Tuning a minibinder against a DUF1844 domain-containing protein

The starting design is a 70-residue, three-helix minibinder set against a largely helical DUF1844 domain-containing protein from Bacillota. All structures and binding outcomes here are computed, and none has been measured.

Target sequence, possibly one domain of the protein: MDDWTKDPNLSGIQKEKLQMLQSMAAMGNGKGVSELLPILMTAANTSKEKGLQFSNAEMELVIQVLKRNKSPEETARIDQMLQMIKMLKK

Starting design: MPSVRELGREFARVMLEMIEEARRRGGNPEEREAAYLIILFIQAVDSAGDRADEFLREFREAVEELLRRR

This is the structural model for those sequences.
């Protein structure tokens, strides 16, 4: 239950991509903004360097799994960020 | 039709609100929250394409500004 990367909905996603995401997420566990910010920057750079790239469909599957059991307030903010990503794509 | 500048700044604002909401619930984000923040962020940077540097600059400046007000 606590290893979200093993959810069946994610079985089609390359395991290296999920493992990289989980590893960086574990580094961010319990961290405030000042510590999370460098992790975010590292994640963006690492994704490019290692070819760790999620399609939009893959991102949505991961988000669906991670949103499980979150409050309506938290879910609404995640959805706001998803909309901004779509706007960035044009 | 927000610009990349506006989206970078708004992305920062929404993310900081999520972290503050986690703090209100008893602490900083846990692994699952960090995970969705990370994937949302890397996808935003990827989606910004050739404007990624602008997105990142505006995002970082907005975070720094918002932290100064706290």
């Amino acid at each position: 239950m606590d290893d979200w990367t093993k959810d069946p909905n994610l079985s089609g996603i390359q395991k290296e991509k999920l493992q990289m995401l989980q590893s960086m997420a574990a580094m961010g566990n319990g961290k405030g903004v000042s510590e999370l910010l460098p992790i975010l920057m590292t994640a963006a750079n690492t994704s490019k360097e290692k070819g760790l790239q999620f399609s939009n469909a893959e991102m949505e599957l991961v988000i669906q799994v991670l949103k499980r059991n979150k409050s309506p307030e938290e879910t609404a903010r995640i959805d706001q960020m998803l909309q901004m990503i779509k706007m960035l794509k044009k | 039709m927000p610009s990349v500048r506006e989206l970078g700044r708004e992305f920062a604002r929404v993310m900081l609100e999520m972290i503050e909401e986690a703090r209100r619930r008893g602490g900083n984000p846990e692994e699952r929250e960090a995970a969705y923040l990370i994937i949302l962020f890397i996808q935003a940077v990827d989606s910004a394409g050739d404007r990624a540097d602008e997105f990142l600059r505006e995002f970082r400046e907005a975070v720094e500004e918002l932290l100064r007000r706290r």

The binder's first helix runs along the target helix bearing Arg77, Met81 and Met84. Its second fits among several target helices, and its third rests on target Val33, Leu37 and Met41. Below, residues belong to the binder unless assigned to the target. Each candidate is made from, and compared with, the working design, meaning the best so far.

1. Problem: If Leu7→Asn + Phe11→Leu + Phe41→Glu were made, would predicted binding suffer? Solution: Yes, so the starting design stays. Leu11 loses target Met84 and Ile85, while Asn7 and Glu41 bring polar groups to nonpolar surfaces. Poorer hydrophobic packing is a plausible shared cause.

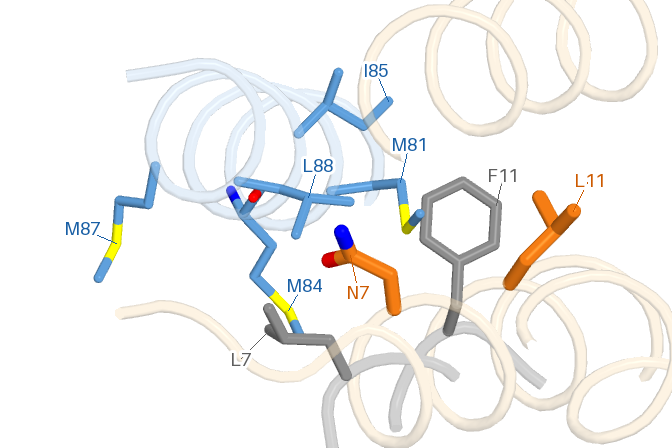
Leu7→Asn + Phe11→Leu near target Met81, Met84 and Leu88, with old side chains gray, new ones orange and target residues blue. Dashes in these pictures mark polar contacts in a single prediction; the text counts only contacts that most of the models share.

2. Problem: Explain whether Val14→Tyr + Arg23→Tyr + Ile39→Tyr gains or loses predicted affinity. Solution: It loses heavily and is dropped. Tyr39 adds a hydrogen bond to the target's Met59 backbone, but Gln43 loses its bonds to target Phe54 and Asn56. The ring may crowd a pocket suited to isoleucine.

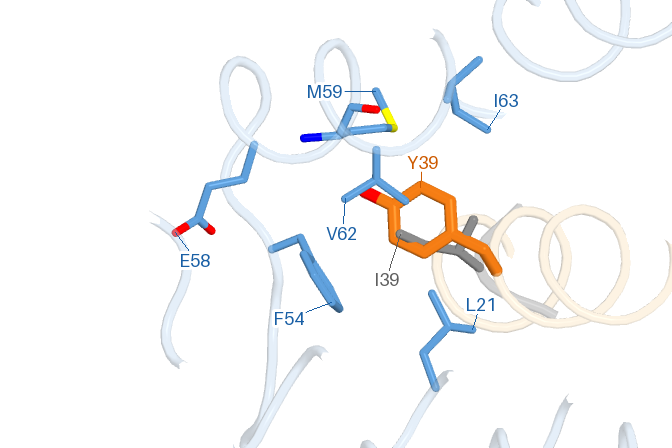
Ile39→Tyr among target Leu21, Phe54, Met59, Val62 and Ile63.

3. Problem: Phe11→Tyr + Asn28→Asp + Leu40→Phe makes a better predicted binder. Agree or disagree? Solution: Disagree; it fares far worse. The binder sits differently: Asp28 loses target Gly30 and Lys31, and both rings leave the target's Met81 patch. That rearrangement obscures each mutation's role.

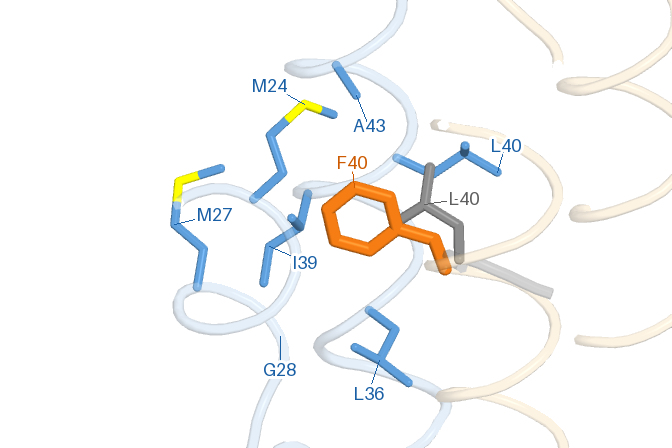
Leu40→Phe near target Met24, Leu36 and Ile39, with the old binder laid onto the new pose.

4. Problem: Is Ile19→Gln + Ala48→Phe + Phe59→Ser a predicted gain in affinity? Solution: No, it is a loss. Gln19 bonds to the target's Val33 backbone but leaves target Leu36, and Ser59 gives up target Leu37 and Met41. Phe48 settling against target Leu88 apparently cannot compensate.

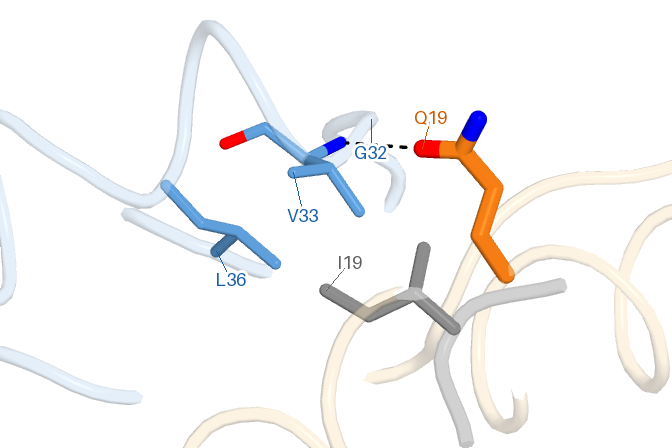
Ile19→Gln beside target Gly32, Val33 and Leu36.

5. Problem: Would Glu21→Asp + Leu40→Tyr + Leu67→Ala hurt modelled binding? Solution: Yes, it would. Asp21 keeps the salt bridge to target Arg77, but Ala67 no longer reaches target Val33. Tyr40 bonds to the target's Ile78 backbone, yet its bulk may disturb Phe11, which loses target Met84 and Ile85.

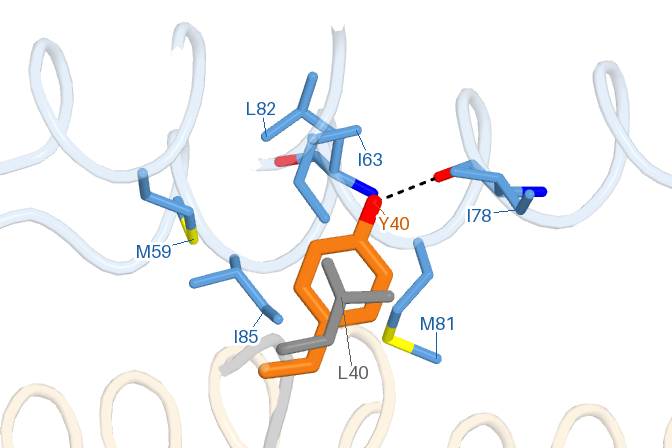
Leu40→Tyr among target Ile63, Ile78, Met81 and Ile85.

6. Problem: Does Glu21→Leu + Arg24→Glu + Ser47→Ala gain or lose computed affinity? Solution: Neither; it is about level, and the starting design stays. Leu21 removes both a like-charge pairing with target Glu73 and a salt bridge to target Arg77, effects that may cancel. Ala47 keeps serine's neighbours.

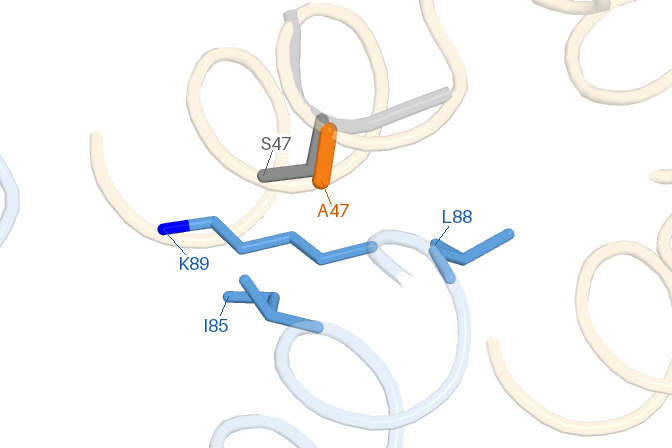
Ser47→Ala near target Ile85, Leu88 and Lys89.

7. Problem: Met18→Leu + Glu21→Leu + Ser47→Ala improves predicted binding. Agree or disagree? Solution: Agree, and all three mutations enter the working design. Both leucines now touch target Glu74, while Glu31 gains a hydrogen bond to target Gln22. Comparison with candidate 6 suggests that Leu18 helps, although that candidate also carries Arg24→Glu.

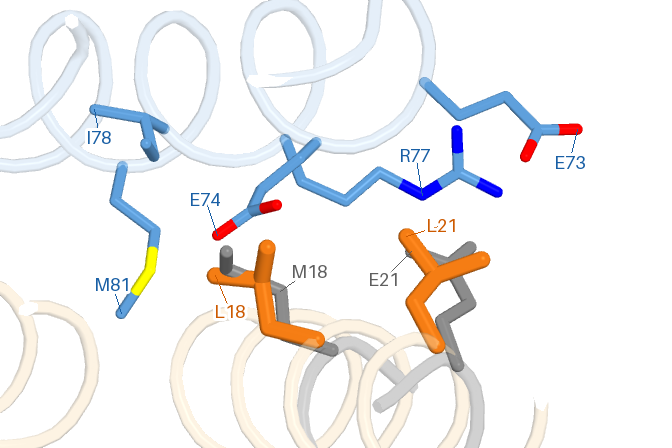
Met18→Leu + Glu21→Leu beside target Glu73, Glu74, Arg77 and Ile78.

8. Problem: Is Val14→Ile + Glu17→Gln + Tyr36→Lys expected to raise affinity? Solution: No, expected affinity falls. Gln17 replaces the salt bridge to target Arg77 with a hydrogen bond. Lys36 loses tyrosine's bond to target Glu74 and its packing against target Ile78. Either change could contribute.

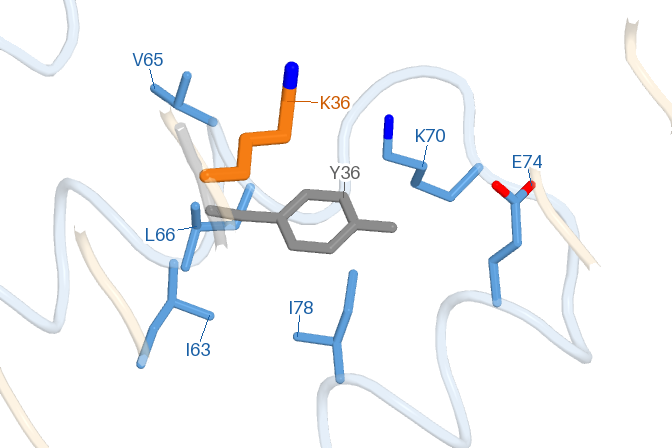
Tyr36→Lys near target Leu66, Glu74 and Ile78.

9. Problem: If Asn28→His + Pro29→Val + Ala47→Gly were made, would modelled binding suffer? Solution: No, it would hold roughly steady, leaving the working design unchanged. His28 loses a hydrogen bond to target Gly30, but Val29 preserves the backbone-to-backbone bond there, which may suffice to hold the loop.

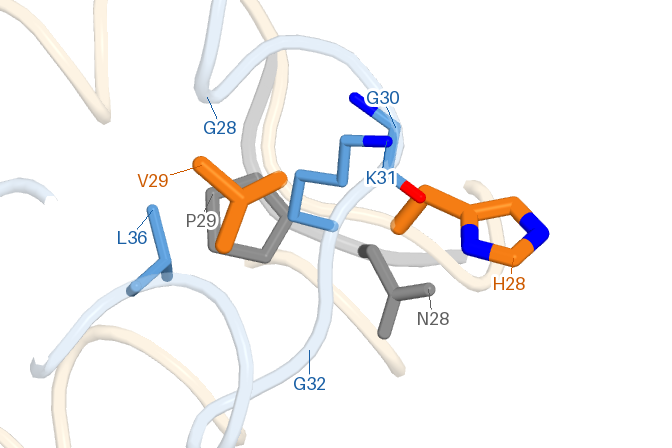
Asn28→His + Pro29→Val beside target Gly30, Lys31 and Leu36.

10. Problem: Explain whether Met1→Leu + Arg32→Met + Leu37→Tyr gains or loses predicted affinity. Solution: It loses. Met32 gives up arginine's contacts with target Trp4 and Leu66, and Asn28 parts from target Gly30 and Lys31. These losses seem to outweigh Tyr37 meeting target Leu36.

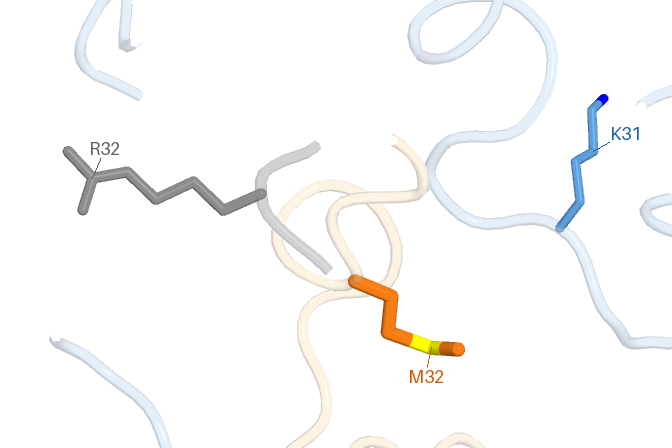
Arg32→Met with target Lys31, the old binder superimposed on the new pose.

11. Problem: Glu30→Gln + Glu31→Asp + Ala35→Val gives a better modelled binder. Agree or disagree? Solution: Disagree; it is far worse. Asp31 loses glutamate's hydrogen bonds to target Trp4, Gln22 and Asn29, and Pro29 loses its bond to target Gly30. Aspartate may be too short, and valine too bulky beside target Trp4.

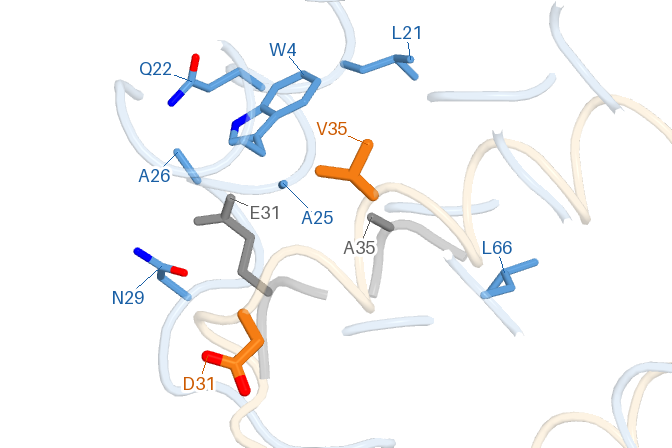
Glu31→Asp + Ala35→Val near target Trp4, Gln22, Ala25 and Asn29.

12. Problem: Is Met1→Phe + Pro2→Ser + Val14→Asp a computed gain in affinity? Solution: No, it is a loss. Asp14 forms a salt bridge with target Arg77 but leaves target Met84, while the first two residues release target Lys90 and Met87. Nonpolar coverage may matter more than the added charge pair.

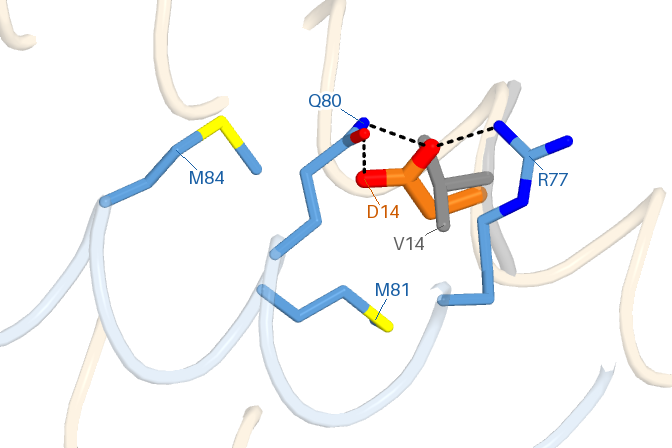
Val14→Asp among target Arg77, Gln80, Met81 and Met84.

13. Problem: Would Glu17→Trp + Leu40→Phe + Phe41→Val weaken predicted binding? Solution: Yes, it would. Trp17 sacrifices the salt bridge to target Arg77, and the shorter Val41 loses target Met41 and Ala44. Phe40 adds contact with target Ile78 but may overfill its pocket.

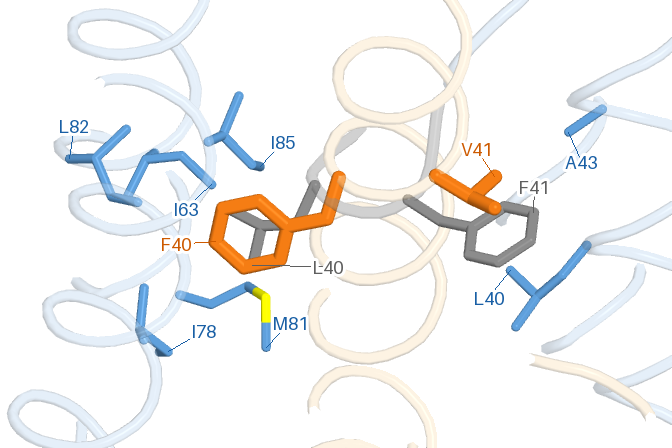
Leu40→Phe + Phe41→Val near the target's Leu40, Ile63, Ile78 and Met81.

14. Problem: Does Phe11→Val + Ala34→Tyr + Ile42→Val gain or lose modelled affinity? Solution: It loses a great deal. Val11 keeps only target Met81, and Val42 only target Ala43. Tyr34 bonds to the backbone of target Gly28, Gly30 and Lys31, but probably needs more room than this close approach allows.

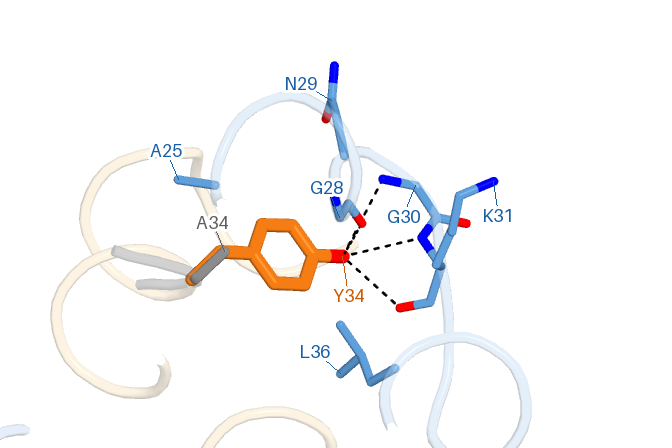
Ala34→Tyr beside target Ala25, Gly28, Gly30 and Lys31.

15. Problem: Leu16→Val + Ala35→Pro + Leu40→Phe strengthens computed binding. Agree or disagree? Solution: Disagree; it fares far worse. Pro35 loses target Leu66, Phe40 loses target Ile63 and Ile85, and Val16 only grazes target Val33. Proline, lacking a backbone hydrogen-bond donor, may also distort the second helix.

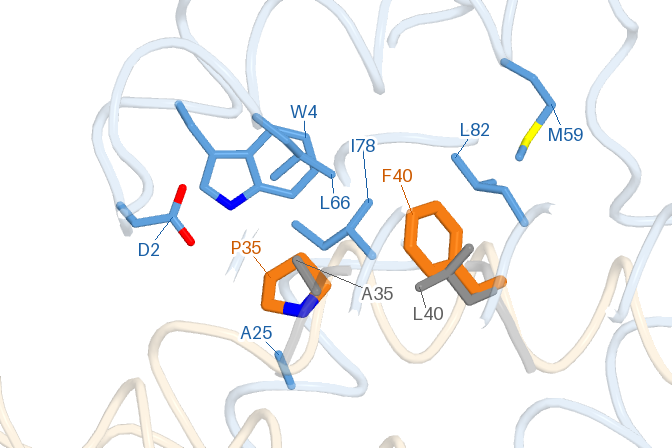
Ala35→Pro + Leu40→Phe near target Trp4, Ala25, Leu66 and Leu82.

16. Problem: Is Pro2→Lys + Leu18→Tyr + Glu31→Asp predicted to increase affinity? Solution: No, predicted affinity drops sharply. Tyr18 bonds to target Lys70, but Lys2 leaves target Met87 and Asp31 retains only target Asn29. Pro29 again loses its backbone bond, suggesting, without isolating it, a need for glutamate's reach.

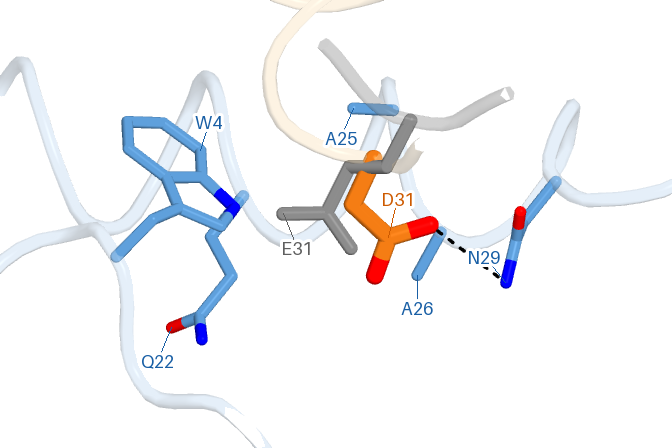
Glu31→Asp near target Trp4, Gln22 and Asn29.

17. Problem: If Leu18→Val + Leu21→Glu + Ala22→Val were made, would expected binding suffer? Solution: No, it would stay about equal, so the working design stands. Val18 loses target Ile78 and Glu21 leaves target Glu74, but Val22 now meets that glutamate, perhaps compensating.

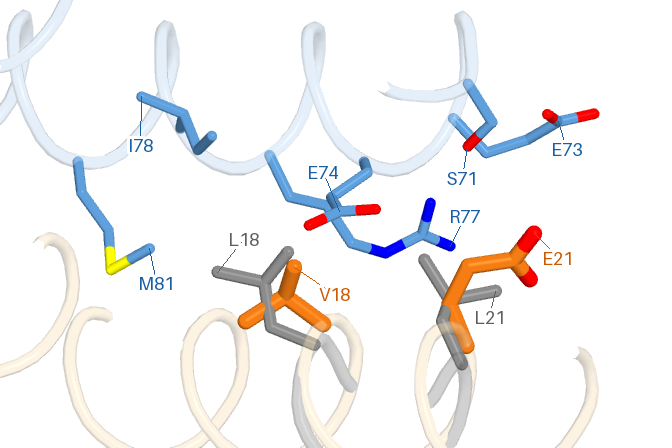
Leu18→Val + Leu21→Glu beside target Glu73, Glu74 and Arg77.

18. Problem: Explain whether Met15→Phe + Phe41→Met + Arg60→Leu gains or loses predicted affinity. Solution: It gains and becomes the working design. Phe15 keeps target Leu40 and adds target Val33 and Leu37. Binder Met41 loses the target's Met41, but Leu60 covers that residue and target Leu37. Together they probably fill this hydrophobic face better.

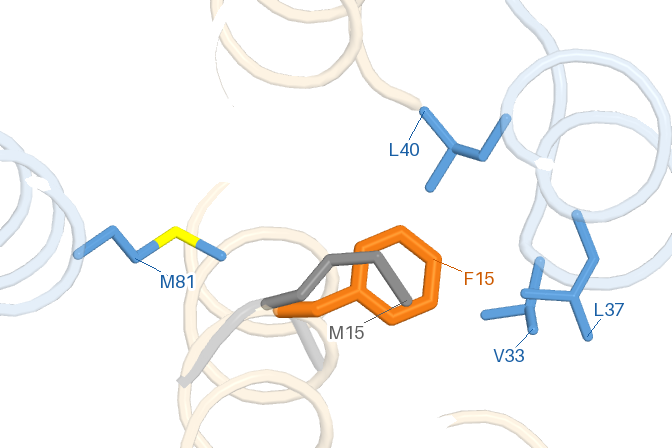
Met15→Phe among target Val33, Leu37, Leu40 and Met81.

The best design overall is candidate 18, which carries Met15→Phe + Met18→Leu + Glu21→Leu + Phe41→Met + Ser47→Ala + Arg60→Leu. It is predicted to bind better than the start, with a confidently modelled interface.

Final design: MPSVRELGREFARVFLELIELARRRGGNPEEREAAYLIILMIQAVDAAGDRADEFLREFLEAVEELLRRR

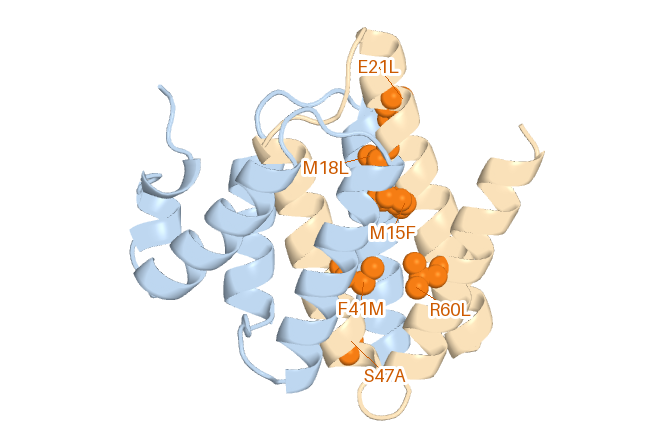
The whole final complex, with the target pale blue, the binder pale orange and side chains that differ from the start as orange spheres.

The predictions favor a closely fitted hydrophobic interface with a few polar anchors, though grouped mutations make each position's preference an inference. On the second helix, they favor aliphatic Ile39, Leu40 and Ile42, with small alanines at 34 and 35. Nonpolar Leu7, Phe11 and Val14 suit the target's Met81–Leu88 surface, while Phe15, Phe59 and Leu60 cover the face around target Leu37. Leucines fit at 18 and 21, and methionine or phenylalanine at 41.

The favored polar contacts join Glu31 to target Trp4 and Gln22, Glu17 to target Arg77, Tyr36 to target Glu74, and the backbone at 29 to target Gly30. The predictions argue against rings at 34, 39 or 40, valine or proline at 35, a shorter acid at 31, and polar replacements at 7, 14, 41 or 59. An added hydrogen bond or salt bridge seldom appears to repay lost packing.